# Nanobody variants against a bacterial helix-turn-helix transcriptional regulator

The target is a helix-turn-helix transcriptional regulator from bacteria.

Target sequence: MAKLNAKLRAFGQAVRSERERQAISQEELADRAGLDRSYVGGVERGERNIGLLNIVKLSEALHVSPGVFFNMERSHG

Starting nanobody (VHH), numbered sequentially along the chain: QVQLQESGGGLVQPGGSLRLSCAASGSITSLNLVGWYRQAPGKQREPVAISLSEDITWYAEPVKGRFTISRDNAQNKVYLQMNSLKPEDTAVYYCWLFDLESWESSWGQGTQVTVSS

Modelled complex:
């Protein structure tokens, strides 16, 4: 199995987990982030190799730090 | 894998400034996120500032406009300039690095910042 696929799935699960914790849809997240809903869905499923600017857009749309997506923080800020 | 060591903490009066430094044992590259977290007594560790690249940064709301993260990839250093310090900034500050290649975090030992009175 390619290590890249596992990393993309881990990142996508972190995005999905935070979105679901806030009880918002993929469509609402995409709207907040200025991204396509199908792109957000693909990111969450680990099918897209997301760039750094889009990581920041997602973190800002969810009101969390980008660090949340890398399983290194448990903060509520 | 990468070892991180913070320095520059200390005791400062409200309104003062401090500059934290973080020395990395290995190269800091474009495949590394770097940042600063802090932990106040009785609280969870929280993010302060994250540099995703030389041009892309994120700051926690309480520090926006007062703190500036920077990196010097050539010298394997990360800095946090802290201005207009408040008692609420009192915490142990930790340097953080995430390696996008290995998918691993590294943390420093922490440096105490105390904003007295």
């Amino acid at each position: 199995m390619a290590k890249l696929n596992a990393k993309l799935r881990a990142f996508g699960q972190a995005v999905r987990s935070e979105r679901e914790r806030q009880a918002i849809s993929q469509e609402e997240l995409a709207d907040r982030a200025g991204l396509d809903r199908s792109y957000v869905g693909g990111v969450e499923r680990g099918e897209r190799n997301i760039g750094l600017l889009n990581i920041v857009k997602l973190s800002e749309a969810l009101h969390v730090s980008p660090g949340v997506f890398f399983n290194m923080e448990r903060s509520h800020g | 894998q990468v070892q991180l060591q913070e320095s520059g903490g200390g005791l400062v009066q409200p309104g003062g400034s401090l500059r934290l430094s973080c020395a990395a044992s290995g190269s800091i590259t474009s495949l590394n996120l770097v940042g600063w977290y802090r932990q106040a007594p009785g609280k969870q560790r929280e993010p302060v500032a994250i540099s995703l690249s030389e041009d892309i940064t994120w700051y926690a709301e309480p520090v926006k406009g007062r703190f500036t993260i920077s990196r010097d990839n050539a010298q394997n250093k990360v800095y946090l300039q802290m201005n207009s310090l408040k008692p609420e900034d009192t915490a142990v500050y930790y340097c953080w690095l995430f390696d996008l290649e290995s998918w691993e975090s590294s943390w420093g030992q922490g440096t105490q910042v105390t904003v007295s009175s």

All structures and outcomes here come from computed predictions, not from measurements of binding.

## 1. I56Y

Binder I56, in CDR2, rests against target L53 and is swapped for tyrosine. Compared with the starting design, this is predicted to be severely damaging. The variant has no reliably modelled pose, so its contacts cannot be read. The larger ring may not fit where isoleucine does. The starting design stays.

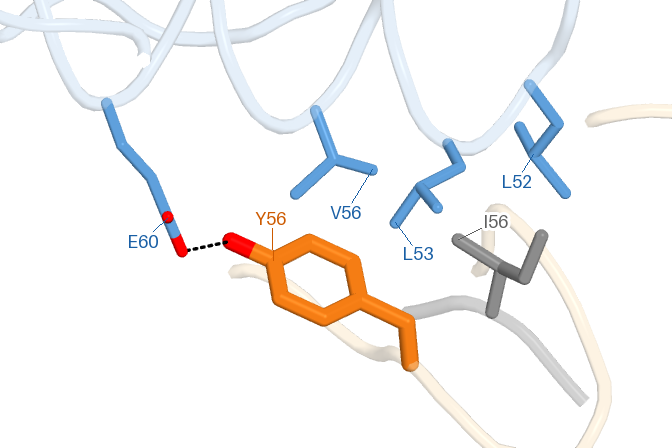
I56Y near target L52, L53, V56 and E60, with the old side chain in gray, the new one in orange and target residues in blue. Here and below, any dashes link polar atoms that lie close in one sampled model; the description keeps to bonds found in a majority of the models.

## 2. W58Y and S102T

Binder W58, in CDR2, lies against target S65 and P66, while binder S102, in CDR3, only grazes target K7. They become tyrosine and threonine. The pair is predicted to be helpful and gives the best design so far.

Y58 keeps the old contacts and adds a hydrogen bond to target E60, while T102 remains marginal. The pose shifts, bringing binder framework residue Y37 against target G67 and N71, with a hydrogen bond to the G67 backbone. Binder L52, I56 and W96 lose touch with target V56, L53 and M72, respectively. The new tyrosine hydroxyl is a plausible contributor, but this variant cannot separate the two swaps.

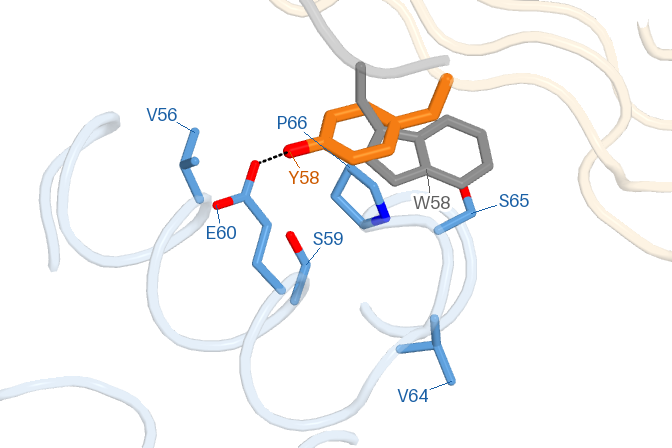
W58Y among target V56, S59, E60, V64, S65 and P66.

## 3. Y58I

Isoleucine replaces binder Y58, which hydrogen-bonds to target E60 and touches target S65 and P66. The swap is predicted to be harmful, so tyrosine stays. I58 still meets S65 and P66 but no longer reaches E60. A short, nonpolar side chain apparently does only part of the job at this position.

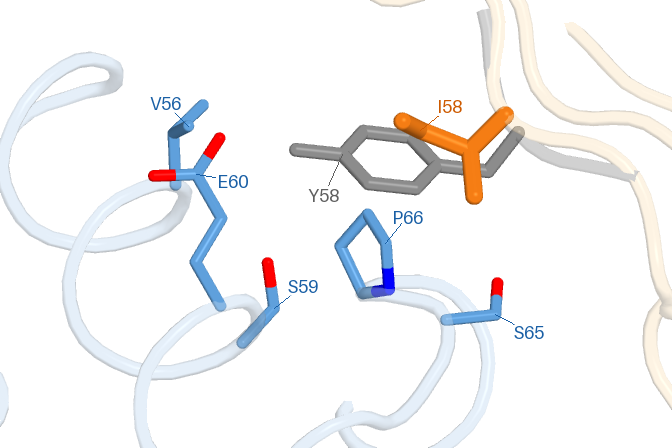
Y58I beside target V56, S59, E60, S65 and P66.

## 4. E104R

Binder E104, in CDR3, forms a salt bridge with target K7, and arginine reverses its charge. This is predicted to be very harmful and is not kept. R104 finds no stable partner, probably because it is repelled by the lysine that attracts glutamate. The pose also moves: binder Y37 loses target G67 and N71, although binder I56 regains target L53 and binder E101 regains a backbone hydrogen bond with K7.

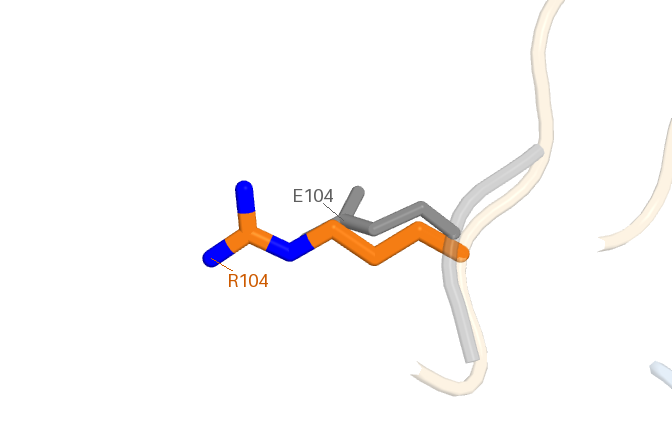
E104R with the old binder laid onto the new pose and no target residue near enough to draw.

## 5. L33D and L100I

Binder L33, in CDR1, touches target F70, and binder L100, in CDR3, touches target L52. They become aspartate and isoleucine. Together the swaps are predicted to be highly damaging, and both are dropped. No dependable pose emerges. Burying a carboxylate against a phenylalanine ring is the likelier cause, though neither swap is tested alone.

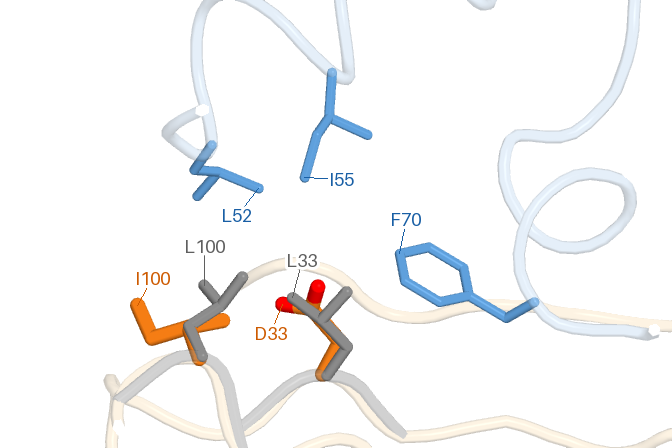
L33D and L100I laid onto the earlier design's pose, near target L52, I55 and F70.

## 6. L33Y

Binder L33, still resting on target F70, now becomes tyrosine. The change is predicted to be advantageous, making this the best design so far. Y33 keeps F70 and extends to target L52 and I55. Binder I56 gains target V56, while binder L100 lets go of target L52. The broad ring probably covers this hydrophobic patch more fully than leucine can.

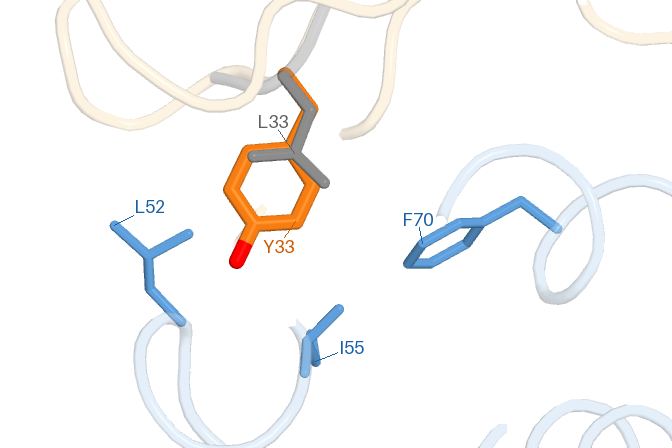
L33Y with target L52, I55 and F70.

## 7. E104T

Threonine replaces binder E104, which lies along target K7 and forms a salt bridge with it. The swap is predicted to be tolerated, with no clear gain, so glutamate remains. T104 hydrogen-bonds to K7, and binder R45 comes close to the like-charged target R74. Set beside E104R, this suggests that a polar partner for K7 is enough, even without a negative charge.

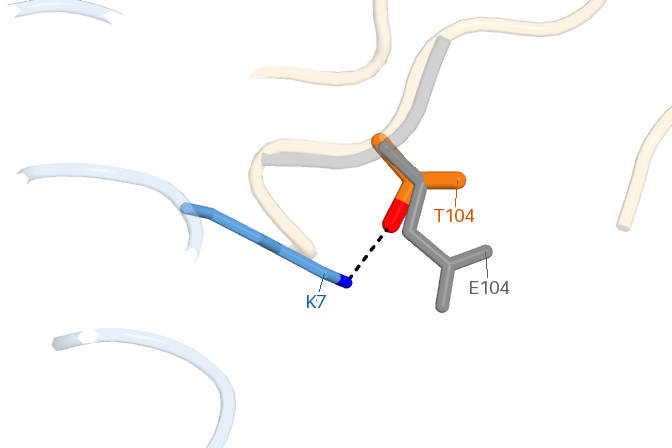
E104T next to target K7.

## 8. L100V

Binder L100 now has no lasting contact with the target, and it is shortened to valine. This is predicted to be helpful, and the variant becomes the best design so far. V100 makes no lasting contact either, and binder P47 loses target V68. The contacts do not explain the gain.

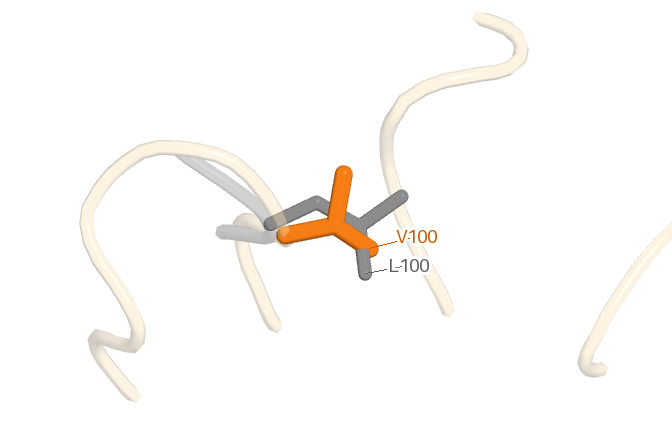
L100V, with no target residue close enough to show.

## 9. W103L

Binder W103, in CDR3, spreads across target L4, K7, L8, F11 and I50. Swapping it for leucine is predicted to be damaging, and tryptophan is retained. L103 holds target L4, K7 and L8 but falls short of F11 and I50. Hydrophobic character alone seems insufficient without the reach of the indole ring.

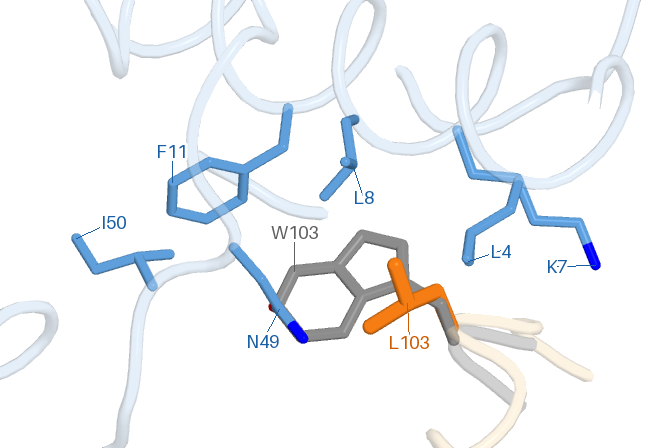
W103L among target L4, K7, L8, F11, N49 and I50.

## 10. E101D

Binder E101, in CDR3, has no persistent target partner in this design and is swapped for aspartate. The change is predicted to be harmless, but it brings no benefit and is not carried forward. D101 also lacks a persistent partner. Shortening an unengaged side chain while keeping its charge probably alters little.

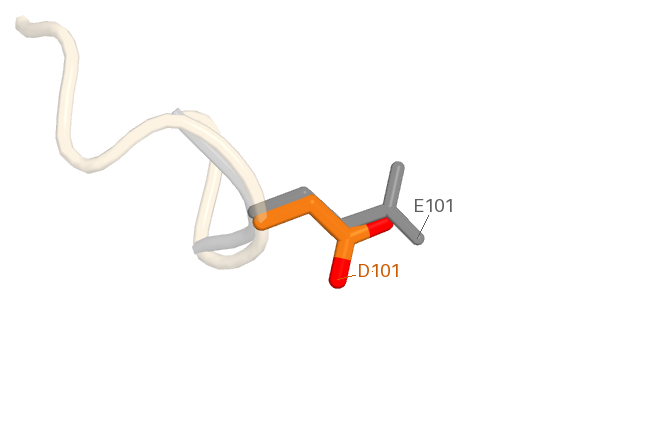
E101D, with no target residue within drawing distance.

## 11. Y58R

Binder Y58 sits against target E60 and P66, hydrogen-bonding to the former. Arginine in its place is predicted to be strongly harmful, and Y58 stays. R58 forms a salt bridge with E60 and keeps P66, while binder I56 loses target V56 and binder P47 gains target V68. A flexible, charged chain may be a poor substitute for a rigid ring with a polar tip, and the salt bridge may not repay the cost of shedding water.

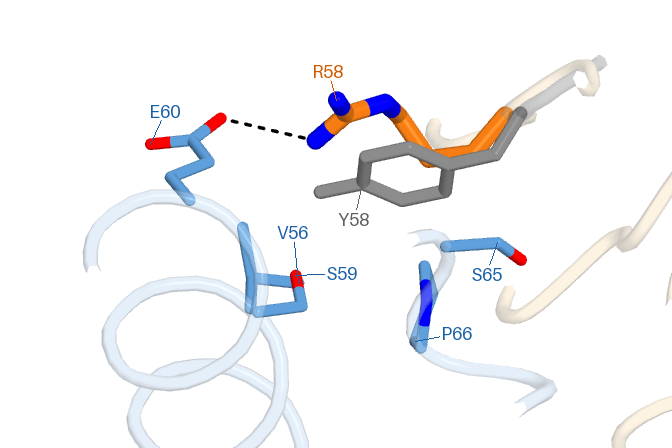
Y58R near target V56, S59, E60, S65 and P66.

## 12. Y33R and L52R

Binder Y33 covers target L52, I55 and F70, and the binder's own L52, in CDR2, touches target L52 and P66. Both become arginine. The combination is predicted to be severely damaging and is discarded. The variant cannot be placed on the target with confidence. Positive charges probably suit this nonpolar surface badly, though the share of each swap is unknown.

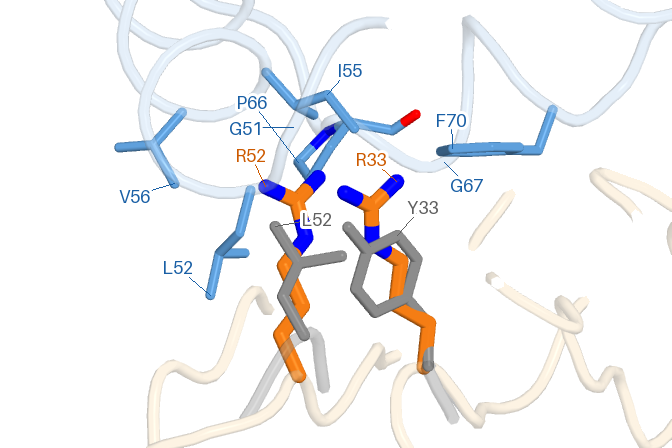
Y33R and L52R laid onto the earlier design's pose, near target residues including L52, I55, P66 and F70.

## 13. F98V

Binder F98, in CDR3, leans on target F70 and is swapped for valine. This is predicted to be tolerated without being an improvement, so F98 remains. V98 still touches F70, although binder Y33 loses target L52. An aromatic ring appears unnecessary here as long as a nonpolar contact survives.

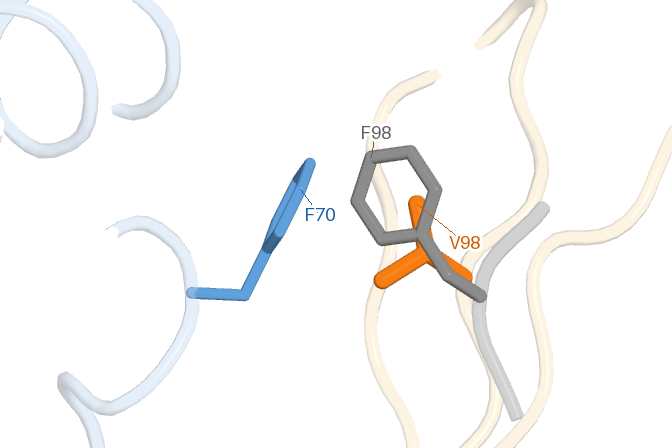
F98V beside target F70.

## 14. I50Y

Tyrosine replaces binder I50, a CDR2 residue that sits against target G67. The swap is predicted to be very damaging and is not kept. Y50 touches target S65, P66 and G67, with hydrogen bonds to S65 and the G67 backbone. However, binder P47 loses target S65, and binder Y58 loses its hydrogen bond to target E60. The bulky ring seems to make its contacts at the expense of its neighbours.

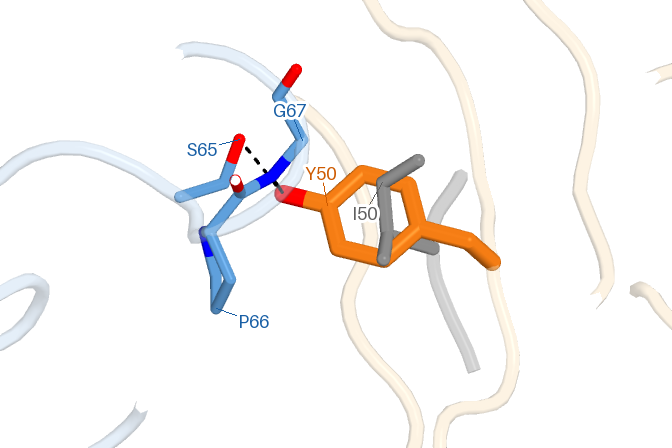
I50Y with target S65, P66 and G67.

## 15. Y33M and W103Y

Binder Y33, on target L52, I55 and F70, becomes methionine. Binder W103, on target L4, K7, L8, F11 and I50, becomes tyrosine. The pair is predicted to be highly harmful, leaving the best design so far unchanged.

M33 loses target I55, and Y103 trades packing against target I50 for a hydrogen bond to its backbone. Binder I56 also parts from target L52 and V56. Thinner coverage of both hydrophobic patches is a plausible cause, but neither swap can be singled out.

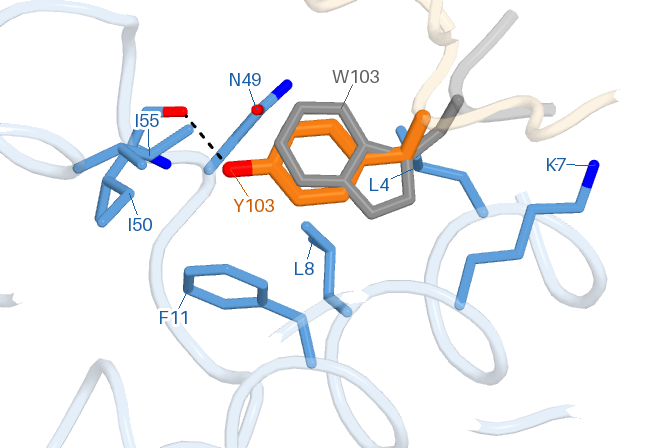
W103Y among target L4, K7, L8, F11, N49, I50 and I55.

## 16. Y33F and L52T

Phenylalanine replaces binder Y33, which contacts target L52, I55 and F70, and threonine replaces binder L52, which contacts target L52 and P66. These swaps are predicted to be strongly damaging, and neither is adopted.

F33 exchanges target F70 for V56, and T52 exchanges target L52 for V56. Binder P47, Y58 and V100 pick up contacts, but binder Y37 and R45 lose theirs with target N71, including the R45 hydrogen bonds. The missing hydroxyl, the smaller and more polar threonine, or both could be responsible.

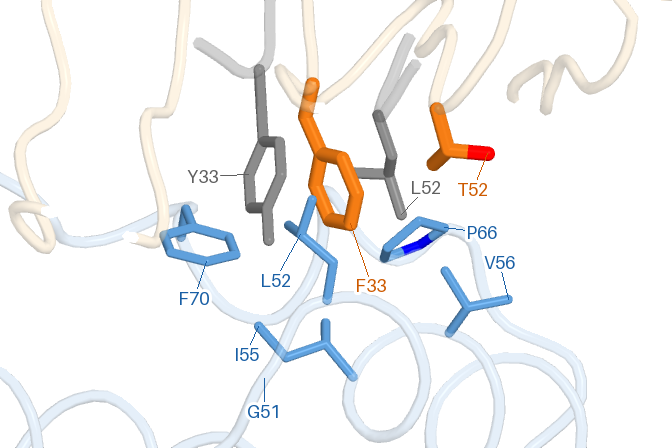
Y33F and L52T near target G51, L52, I55, V56, P66 and F70.

## 17. W103V

Binder W103, spanning target L4, K7, L8, F11 and I50, is swapped for valine. This is predicted to be harmful, so W103 stays. V103 reaches only target L4 and K7. As with leucine, a smaller side chain probably leaves too much of the patch uncovered.

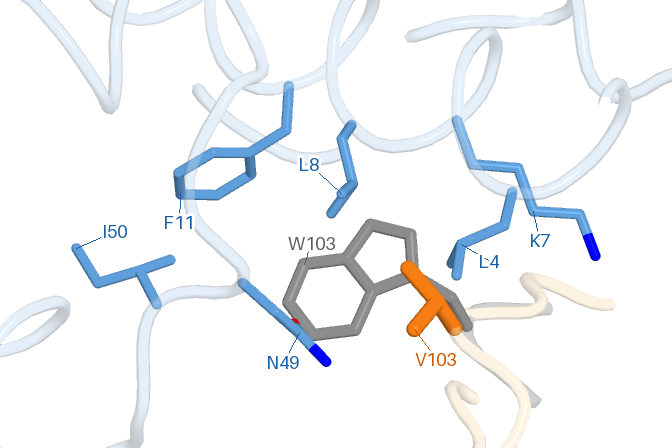
W103V with target L4, K7, L8, F11, N49 and I50.

## 18. Y58W and E104F

Binder Y58, which hydrogen-bonds to target E60 and touches target P66, returns to tryptophan. Binder E104, the salt-bridge partner of target K7, becomes phenylalanine. The combination is predicted to be damaging and is set aside.

W58 meets target S65 and P66 but not E60, and F104 has no stable contact. The pose shifts: binder I50, L52 and I56 gain contacts, while binder Y33 loses target I55 and binder Y37 loses target G67. Giving up the polar links to E60 and K7 may explain the result, though their effects are not separated.

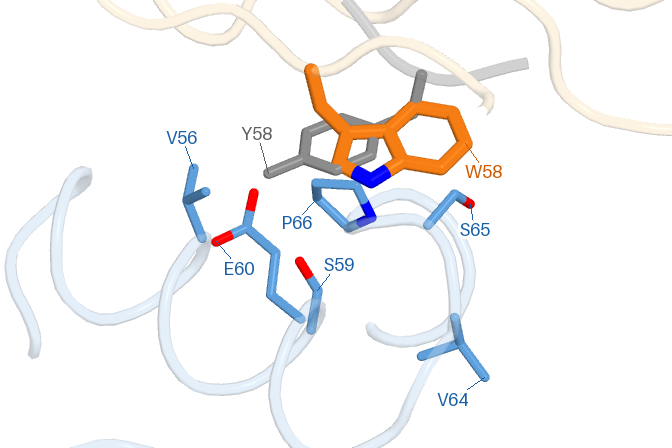
Y58W beside target V56, S59, E60, V64, S65 and P66.

## 19. I50A

Binder I50, against target G67, is trimmed to alanine. The swap is predicted to be very harmful, and isoleucine is kept. A50 has no consistent target contact, while binder P47 gains target V68. Since tyrosine also fares badly, the position appears to need a side chain of intermediate size to fill the space over the glycine.

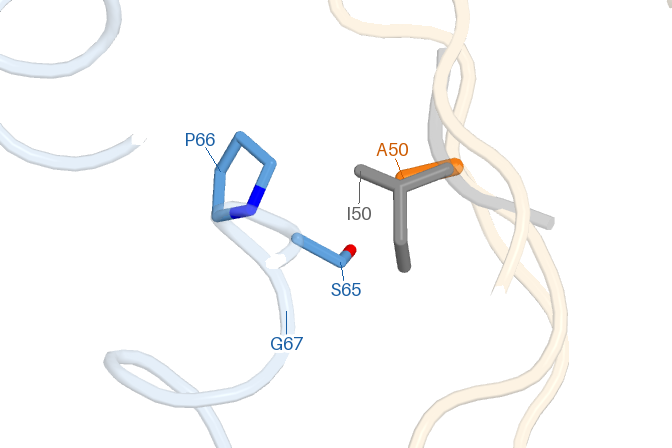
I50A near target S65, P66 and G67.

## The best design and what the target wants

The best design overall is variant 8, which carries L33Y, W58Y, L100V and S102T. It is predicted to be far better than the start, and its interface is modelled with confidence.

Final sequence: QVQLQESGGGLVQPGGSLRLSCAASGSITSLNYVGWYRQAPGKQREPVAISLSEDITYYAEPVKGRFTISRDNAQNKVYLQMNSLKPEDTAVYYCWLFDVETWESSWGQGTQVTVSS

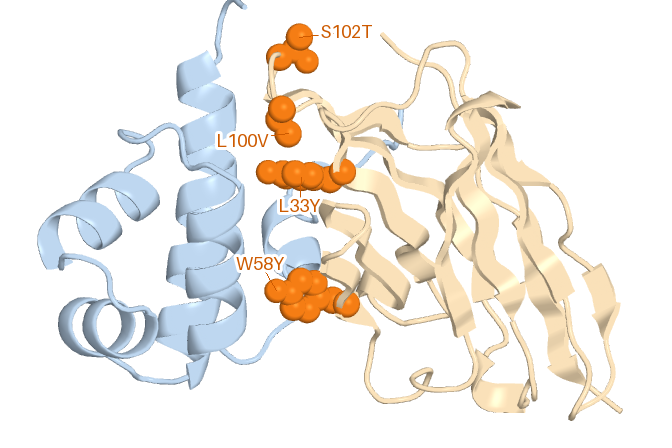
The whole final complex, with the target in pale blue, the binder in pale orange and side chains that differ from the start as orange spheres.

The predictions favor large aromatic side chains on the target's hydrophobic patches: tryptophan at binder position 103 over target L4, L8, F11 and I50, and tyrosine at binder position 33 over target L52, I55 and F70. They favor medium aliphatic residues at binder I50, L52 and I56, facing target L52, V56, P66 and G67. Binder W96 and F98 also meet target F70, and valine is tolerated at 98. Valine is preferred to leucine at binder position 100, for reasons the contacts do not show.

Among polar contacts, the predictions favor binder Y58 hydrogen-bonded to target E60, and glutamate or threonine at binder position 104 for target K7. The binder's framework takes part too, with Y37, R45 and P47 along target S65, G67 and N71.

The predictions argue against arginine at binder positions 58 and 104, isoleucine at 58, smaller residues at 103, tyrosine at 56, and a much larger or smaller residue at 50. Charge at binder positions 33 and 52 also looks unfavorable, though that evidence comes only from paired swaps. A new hydrogen bond or salt bridge is not favored in itself, particularly when neighbouring contacts are lost along with it.